The target was an excisionase from Actinomycetes, possibly a single domain of it, and the binder was a nanobody. The site spanned helical surfaces and neighbouring loops, mixing aromatic and aliphatic side chains with arginines and exposed backbone.

Target sequence: MAHALPPLATAAEVSAYLRTPLETLKYWRARRRGPAWVKVGAAVRYRREDVEQYLAANTQQPRSPQQSRRRNRAA

Starting nanobody, numbered sequentially along the chain: QVQLQESGGGLVQAGGSLRLSCAASGSTDSIIGMGWYRQAPGKEREFVATIISGYLTVYADSVKGRFTISRDNAKNTVYLQMNSLKPEDTAVYYCAVLELDLRAARLRVSYWGQGTQVTVSS

Predicted starting complex, target first:
Amino acid sequence: MAHALPPLATAAEVSAYLRTPLETLKYWRARRRGPAWVKVGAAVRYRREDVEQYLAANTQQPRSPQQSRRRNRAA
Amino acid sequence: QVQLQESGGGLVQAGGSLRLSCAASGSTDSIIGMGWYRQAPGKEREFVATIISGYLTVYADSVKGRFTISRDNAKNTVYLQMNSLKPEDTAVYYCAVLELDLRAARLRVSYWGQGTQVTVSS
């Protein structure tokens, strides 16, 4: 079922929306990857527009199977 | 495993319309989005449009206002309605399935269709 995120989403809401575990979102925040986030008090929150901007930017130049094979040199 | 079945390409005069379809079957649980990319002769494959989570649509600037992507969630099928076609839209159009690379935090195309030719004559 397709639903927009609320304007100021919790990590749990983003986790469900992206089909991505909460611990992975935490890892992304620590590594400065994934959608932008803000602190509201002590709580982590994600602005809907920042999650959407992240997805839009990633769809215009996504990593492809060809790009993944080329990157195997670095591993 | 995901299989993609594309249809709807063809030859059309400038100003005309075409509707592309792509049905996904198989193991679809990890799909975050579906979309269309295109490749003209001698050029690299370029982004056209995607629909993510069945809701968020993203378009290349060159097709905004002319192309519309939509999804029939019951059939795991995406459509690309292409209006006001121009000769520069001539390309092979590829359906794509998008998944998140959880380590890199980036979307990637996990599966490509075989492509369908769209030719727009002047």

All structures and outcomes here were computed, so they are plausible predictions that no experiment has checked.

At the start, the binder's CDR1 hydrogen-bonded to the target's Arg19, CDR2 lay along target residues Tyr17, Glu52 and Leu55, and CDR3 reached across the target's Leu18, Trp28, Tyr54 and Asn58. Each variant was built on the best design so far, the template, and compared with it.

With S30R in CDR1, predicted binding stayed about where it was. The binder's Ser30 had no steady partner, and arginine only grazed the target's Arg19. Elsewhere, binder Tyr55 picked up the target's Tyr17 and Glu52, and binder Leu100 reached its Tyr54, without a net benefit. The template was unchanged.

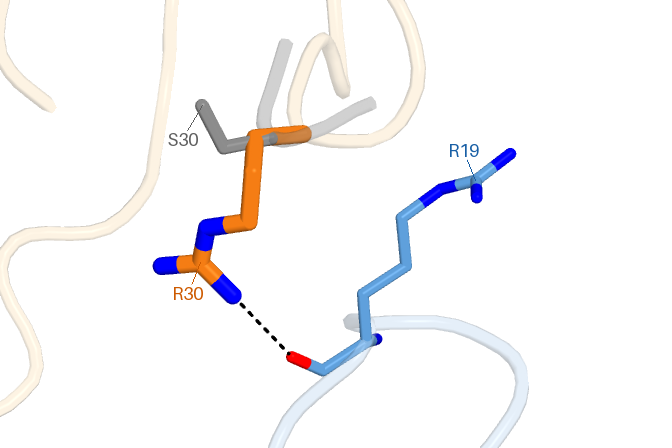
S30R beside target Arg19, with the old side chain in gray, the new one in orange and target residues in blue. Here and below, any dashes link polar atoms that lie close in one sampled model; the discussion ignores those that don't recur across predictions.

Against the template, the CDR3 variant carrying L100P and L107F lost heavily on predicted affinity. The binder's Leu100 had rested against the target's Leu18 and Trp28, and its Leu107 against the target's Asn58 and Thr59. The variant could not be placed reliably and was dropped. Proline may have distorted the loop, or phenylalanine crowded it.

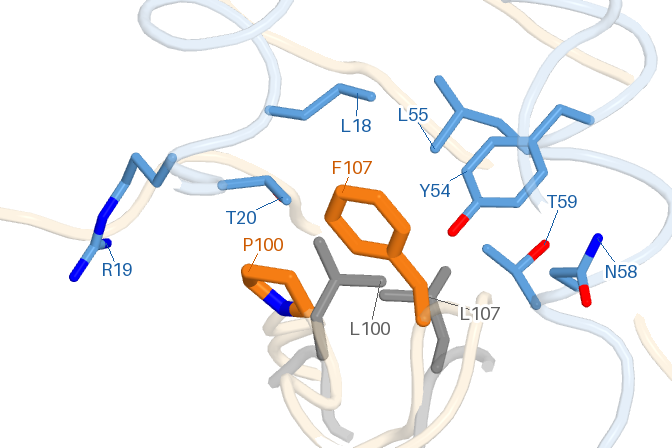
L100P and L107F with target Leu18, Tyr54, Leu55, Asn58 and Thr59.

Following R106K in CDR3, the modelled complex was about equally stable. Arginine had leaned on the target's Arg63, whereas lysine only brushed its Tyr54 and Asn58, and binder Phe47 lost touch with target Thr59. The swap conserved the charge and gave up contacts that apparently mattered little. It was not kept.

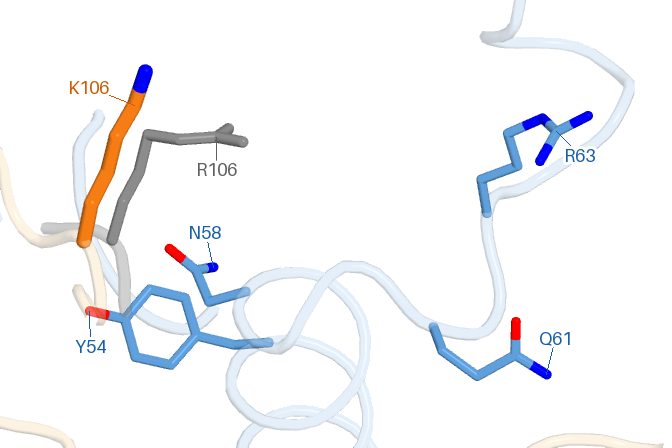
R106K with target Tyr54, Asn58, Gln61 and Arg63.

Together, S53N, A104S and R106K were expected to strengthen the complex. In CDR2, Asn53 preserved serine's contact with the target's Tyr17 and added a hydrogen bond to its backbone, a natural job for an amide. In CDR3, Ser104 and Lys106 touched the target only lightly. The pose shifted, costing contacts that included binder Tyr37's bond to target Thr59. The new bond was a plausible source of the gain, though S53N was never tested alone. This variant became the template.

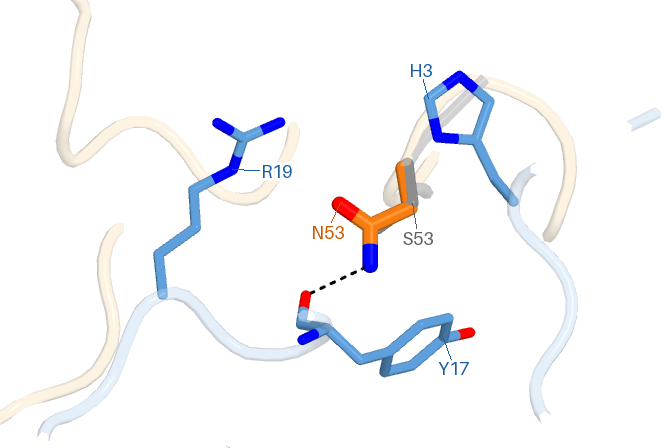
S53N with target His3, Tyr17 and Arg19.

With V58F, R103F and K106N, the modelled complex seemed just as tightly bound. In CDR2, Phe58 extended valine's contact with target Ala56 to target Leu55. In CDR3, Phe103 removed a positive charge near the target's Arg33, retained the backbone bond to it and met target Tyr27. Binder Asn106 stayed peripheral. The added aromatic surface brought no clear gain, so the template stood.

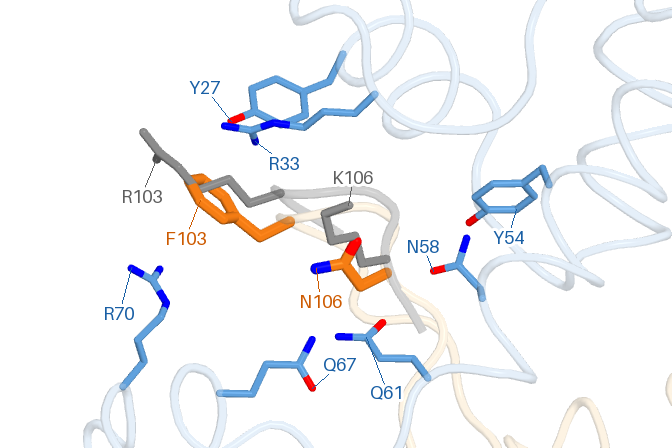
R103F and K106N with target Tyr27, Arg33, Tyr54 and Asn58.

When it came to I32R and L98Y, predicted binding hardly moved. Arg32 in CDR1 traded isoleucine's hydrophobic contact with target Leu18 for hydrogen bonds to the backbone of target Leu18 and Arg19. In CDR3, where leucine had no steady partner, Tyr98 bonded to the target's Thr59 backbone. Repulsion from the target's Arg19, and binder Leu100's loss of target Leu18, may have offset those gains. Neither swap was kept.

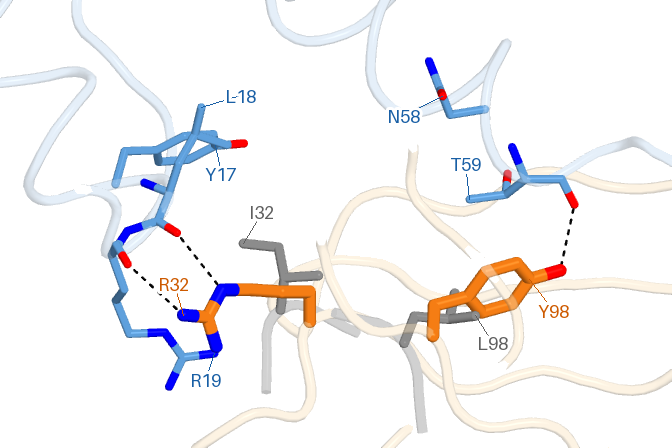
I32R and L98Y with target Leu18, Arg19 and Thr59.

If S30A, L100P and L107A were made, the prediction went, binding would be severely compromised. No dependable pose emerged. In the template, binder Ser30 had only skimmed target Arg19, while binder Leu100 covered target Leu18 and binder Leu107 met target Leu55 and Asn58. L100P had now failed alongside both a larger and a smaller residue at binder position 107, making proline the likely culprit. The variant was discarded.

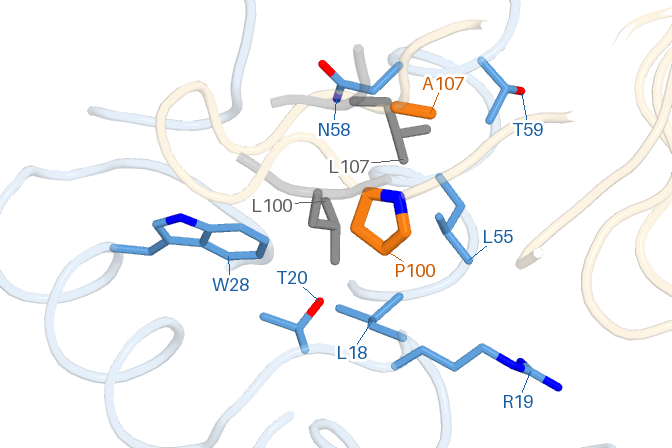
L100P and L107A with target Leu18, Trp28, Leu55 and Asn58.

The variant with V58A, R103L and A105S lost to the template on predicted affinity. Binder Ala58 gave up valine's contact with target Ala56, and the pose shifted. Binder Leu103 still bonded through its backbone to target Arg33. In CDR3, Ser105 held alanine's place against the target's Trp28 and Arg33 and added a bond to its Gly34 backbone. Lost packing or a poorly accommodated hydroxyl could have explained the decline, and the template remained.

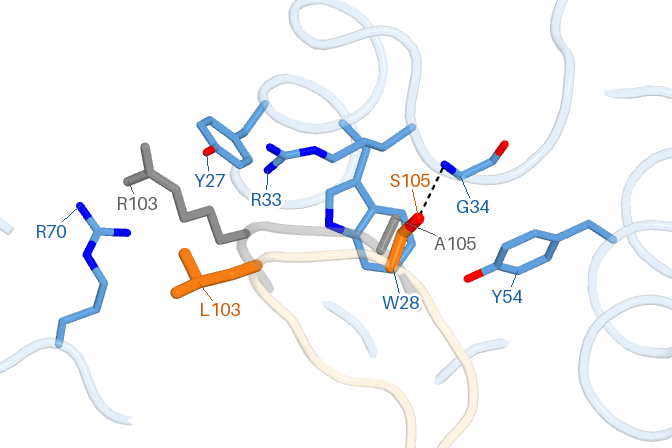
A105S and R103L with target Tyr27, Trp28, Arg33, Gly34 and Tyr54.

After Y55V and L56E in CDR2, the modelled complex was less stable. The binder's Tyr55 had touched target Ala4 and hydrogen-bonded to target Tyr17 and Glu52, but valine scarcely reached even Glu52. Binder Glu56 lost leucine's hold on the target's Glu52 and Leu55, perhaps repelled by the like charge. The pose moved, and both swaps were left behind.

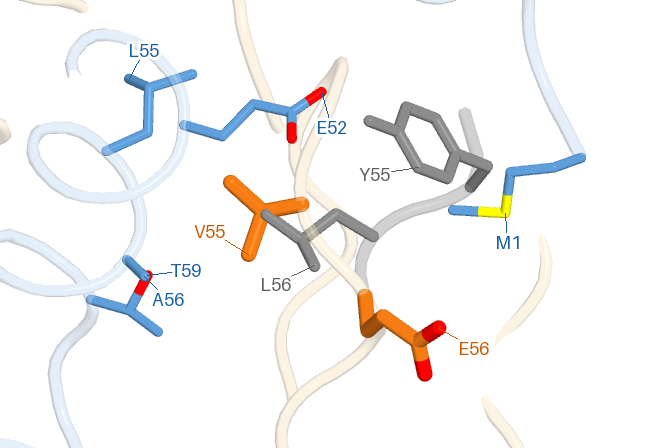
Y55V and L56E with target Glu52, Leu55 and Ala56, the old binder laid onto the new pose.

The CDR1 pair D29S and S30R was predicted to strengthen the complex. Both old residues had only glanced off the target's Arg19. Now binder Ser29 bonded to it through its own backbone, and binder Arg30 bonded to the target backbone there. Binder Leu100 also gained target Leu55. Since S30R alone had been neutral on an earlier template, the benefit may have depended on serine helping the loop settle, or on the intervening swaps. This became the template.

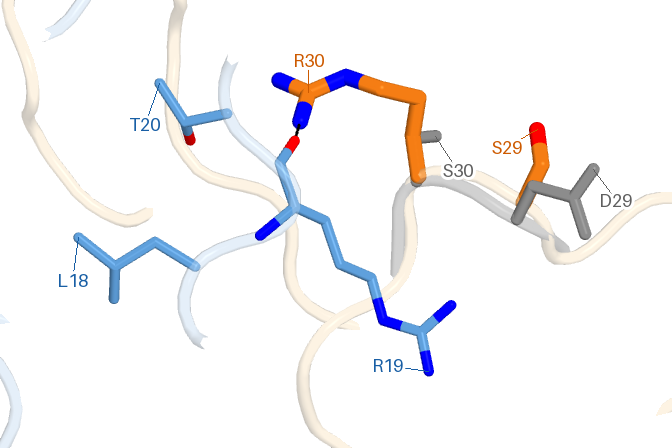
D29S and S30R with target Leu18, Arg19 and Thr20.

With K106N alone, the computed complex seemed about as tightly bound as before. Lysine and asparagine both made only glancing contact with the target's Tyr54 and Asn58. This CDR3 position appeared indifferent to charge, and the template kept its lysine.

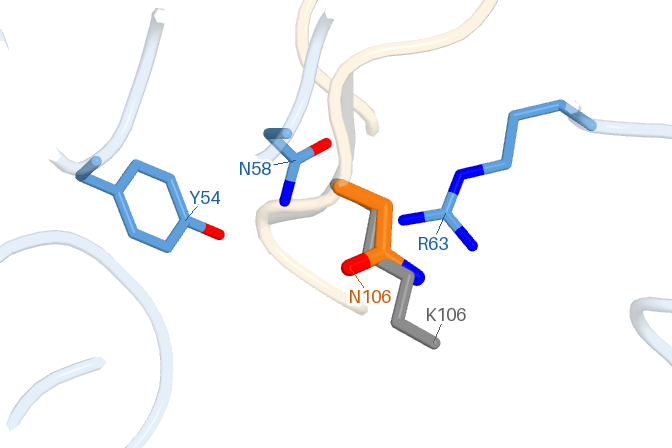
K106N with target Tyr54, Asn58 and Arg63.

As for L107G in CDR3, predicted binding got better. Leucine's packing against the target's Asn58 and Thr59 vanished, leaving a backbone-to-backbone bond with Asn58. Binder Tyr37 regained its bond to target Thr59, and binder Ile52 and Trp112 met target Thr59 and Pro62 respectively, while binder Phe47 and Thr50 let go of Thr59. Removing the side chain probably allowed this stretch of the target to seat differently. The glycine variant became the template.

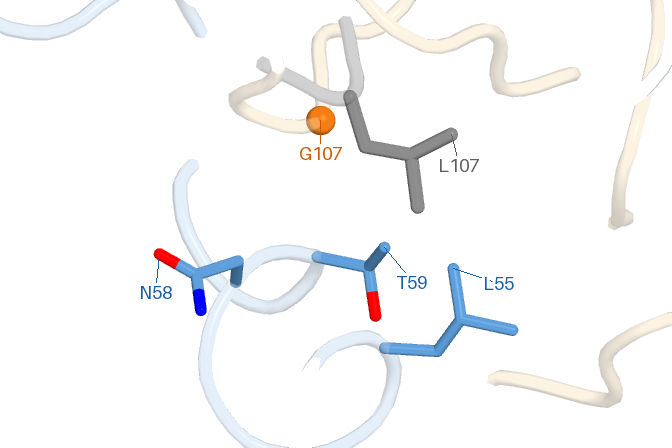
L107G with target Leu55, Asn58 and Thr59.

If R30Q and A105Y were introduced, binding would probably be badly compromised, by the calculation. Binder Gln30 lost arginine's bond to target Arg19. Binder Tyr105 touched more than alanine had, including the target's Leu18, Leu55 and Asn58, but lost the backbone bond to its Tyr54. The pose shifted, separating binder Ile32 from target Leu18 and binder Asn53 from the side of target Tyr17. The ring may have wedged the partners out of register. The template stayed.

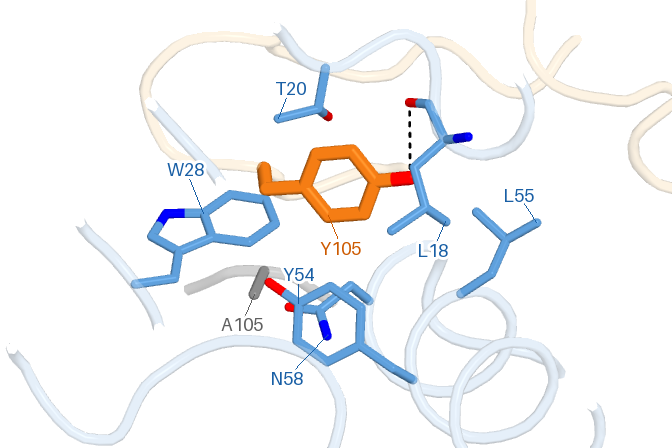
A105Y with target Leu18, Trp28, Tyr54, Leu55 and Asn58, the old binder laid onto the new pose.

Against the template, the variant combining N53Q, R103W and A105M fell far behind on predicted affinity and was dropped. Binder Gln53 and Met105 reproduced their predecessors' contacts, but binder Trp103 lost the backbone bond to target Arg33. In CDR1, Arg30 and Ile32 lost their hold around the target's Leu18 and Arg19. Extra bulk in CDR3 might have pried that edge loose, though no single swap could be blamed.

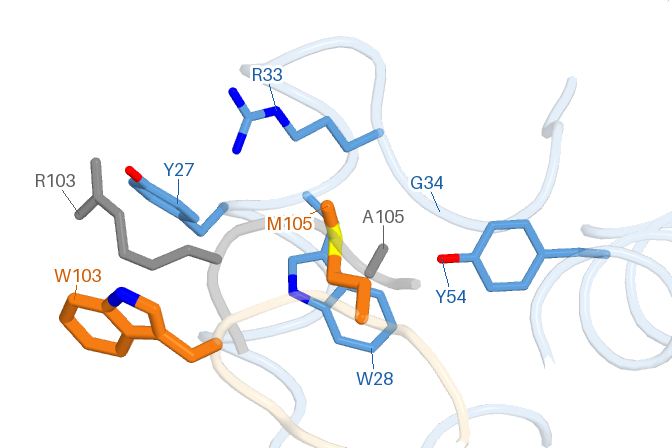
A105M and R103W with target Tyr27, Trp28, Arg33 and Tyr54.

Following R108L in CDR3, the modelled complex was no more or less stable. Arginine had lacked a steady partner, whereas leucine lay along the target's Arg63, Ser64 and Pro65. Binder Leu98 replaced binder Trp112 against target Pro62. That polar, probably mobile tail of the target seemed to offer little reward for extra contact, and the swap was not adopted.

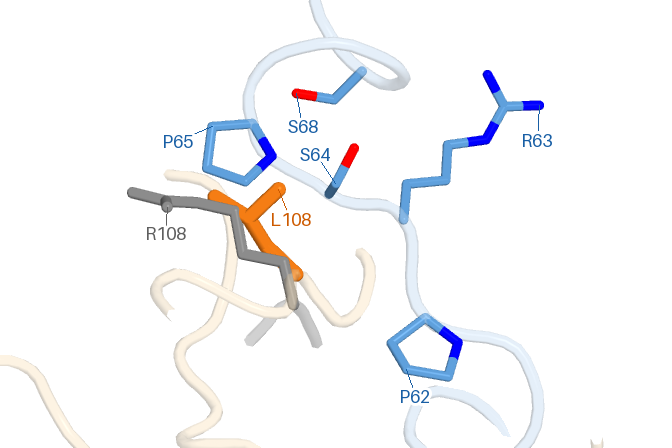
R108L with target Pro62, Arg63, Ser64 and Pro65.

On its own, Y55K was expected to weaken the complex. The CDR2 tyrosine had nestled among the target's Ala2, Ala4, Tyr17 and Glu52, hydrogen-bonding to Tyr17 and Glu52. Lysine held none of them, despite the nearby acid, and binder Ile31 lost its bond to target Arg19. As with valine earlier, the missing ring and hydroxyl were the likely cause. Tyrosine stayed.

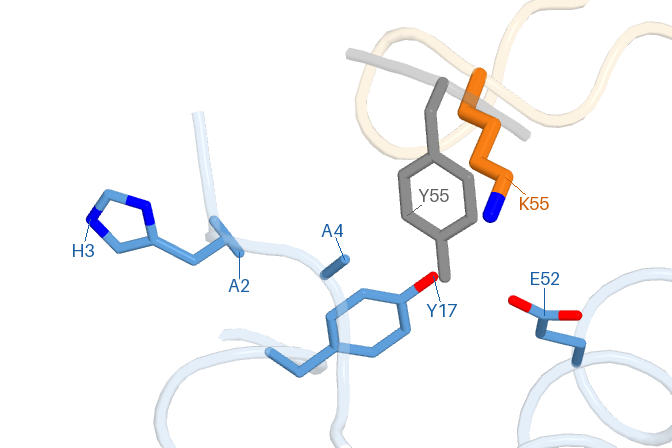
Y55K with target Ala2, Ala4, Tyr17 and Glu52.

With R103D in CDR3, the modelled complex seemed just as tightly bound. Aspartate retained the backbone bond to the target's Arg33, added a salt bridge to it and hydrogen-bonded to target Tyr27. The contacts did not explain the tie, although exposed charge pairs often barely repay the cost of shedding water. The template was unchanged.

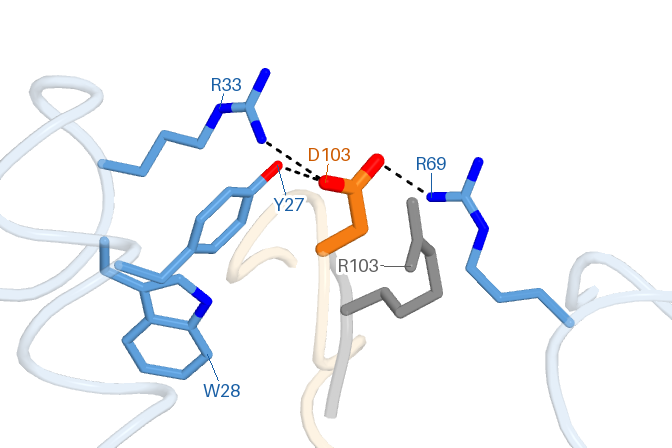
R103D with target Tyr27, Trp28 and Arg33.

When it came to I52T, V58I and L102V, predicted binding got much worse. In CDR2, Thr52 still met target Leu55 but lost target Thr59, while Ile58 matched valine's contacts. In CDR3, Val102 maintained the backbone bond to target Trp28 but no longer reached target Thr24. Much of CDR1's grip on the target's Arg19 also went. Shortening the hydrophobic side chains plausibly loosened the fit, and the variant was set aside.

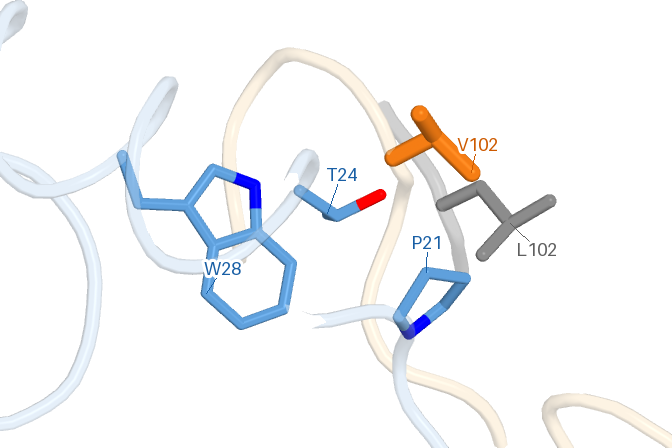
L102V with target Pro21, Thr24 and Trp28.

Had L100F and A105G been adopted, predicted binding would have been severely compromised. The variant found no trustworthy pose, so the template stood. Binder Leu100 had fitted among the target's Leu18, Trp28 and Leu55, and binder Ala105 against its Trp28 and Arg33. Phenylalanine may have overfilled its space, or glycine may have removed useful packing and slackened CDR3.

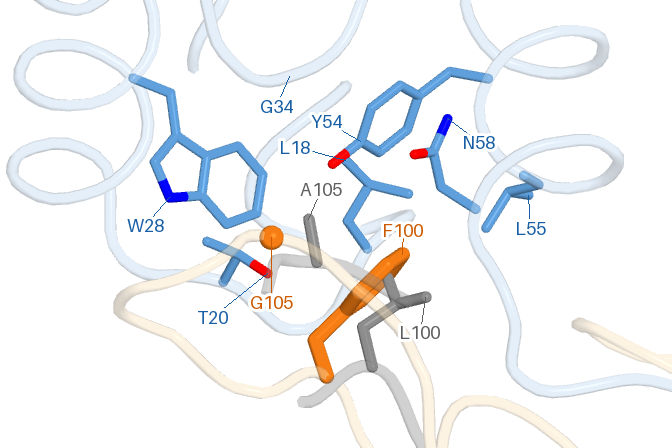
L100F and A105G with target Leu18, Trp28, Gly34, Tyr54 and Leu55.

The best design overall was the L107G template, carrying D29S, S30R, S53N, A104S, R106K and L107G. Its predicted binding was far better than the starting nanobody's, and its interface was modelled with confidence.

Final sequence: QVQLQESGGGLVQAGGSLRLSCAASGSTSRIIGMGWYRQAPGKEREFVATIINGYLTVYADSVKGRFTISRDNAKNTVYLQMNSLKPEDTAVYYCAVLELDLRSAKGRVSYWGQGTQVTVSS

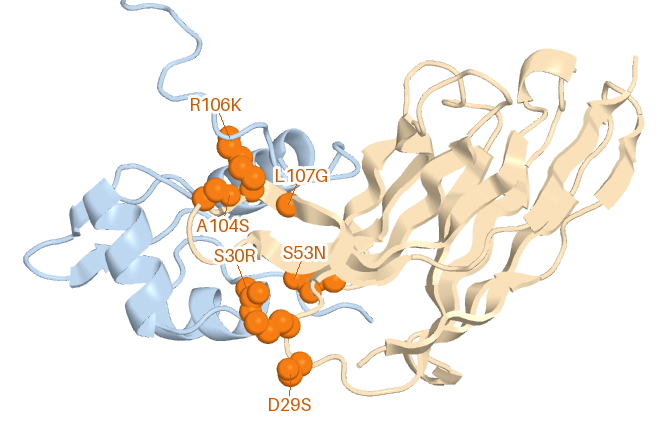
The whole final complex, with the target in pale blue, the binder in pale orange and side chains that differ from the start as orange spheres.

For this target, the predictions favored a closely fitted CDR3. That meant binder Leu100 against the target's Leu18, Trp28 and Leu55, binder Leu102 reaching its Thr24, and a small Ala105 beside its Trp28 and Arg33. Every variant altering those binder positions fared worse, though always with other swaps present. The clearest single gain came from glycine at binder position 107, bonded to the backbone of target Asn58.

In CDR2, the predictions favored Tyr55, with its ring and hydroxyl at the target's Tyr17 and Glu52, and hydrophobic residues at binder positions 52, 56 and 58 along the helix bearing target Leu55. Binder Asn53 and the Ser29 and Arg30 pair belonged to improved variants, with Asn53 and Arg30 bonding to the target backbone at Tyr17 and Arg19 respectively.

The predictions argued against proline at binder position 100, bulk at 105, losing the tyrosine at 55 and, less certainly, an acid at 56 facing target Glu52. The swaps tested singly at binder positions 103, 106 and 108 changed little, even when they added a salt bridge or new packing, so fit at the centre appeared to count for more than extra contacts at the rim.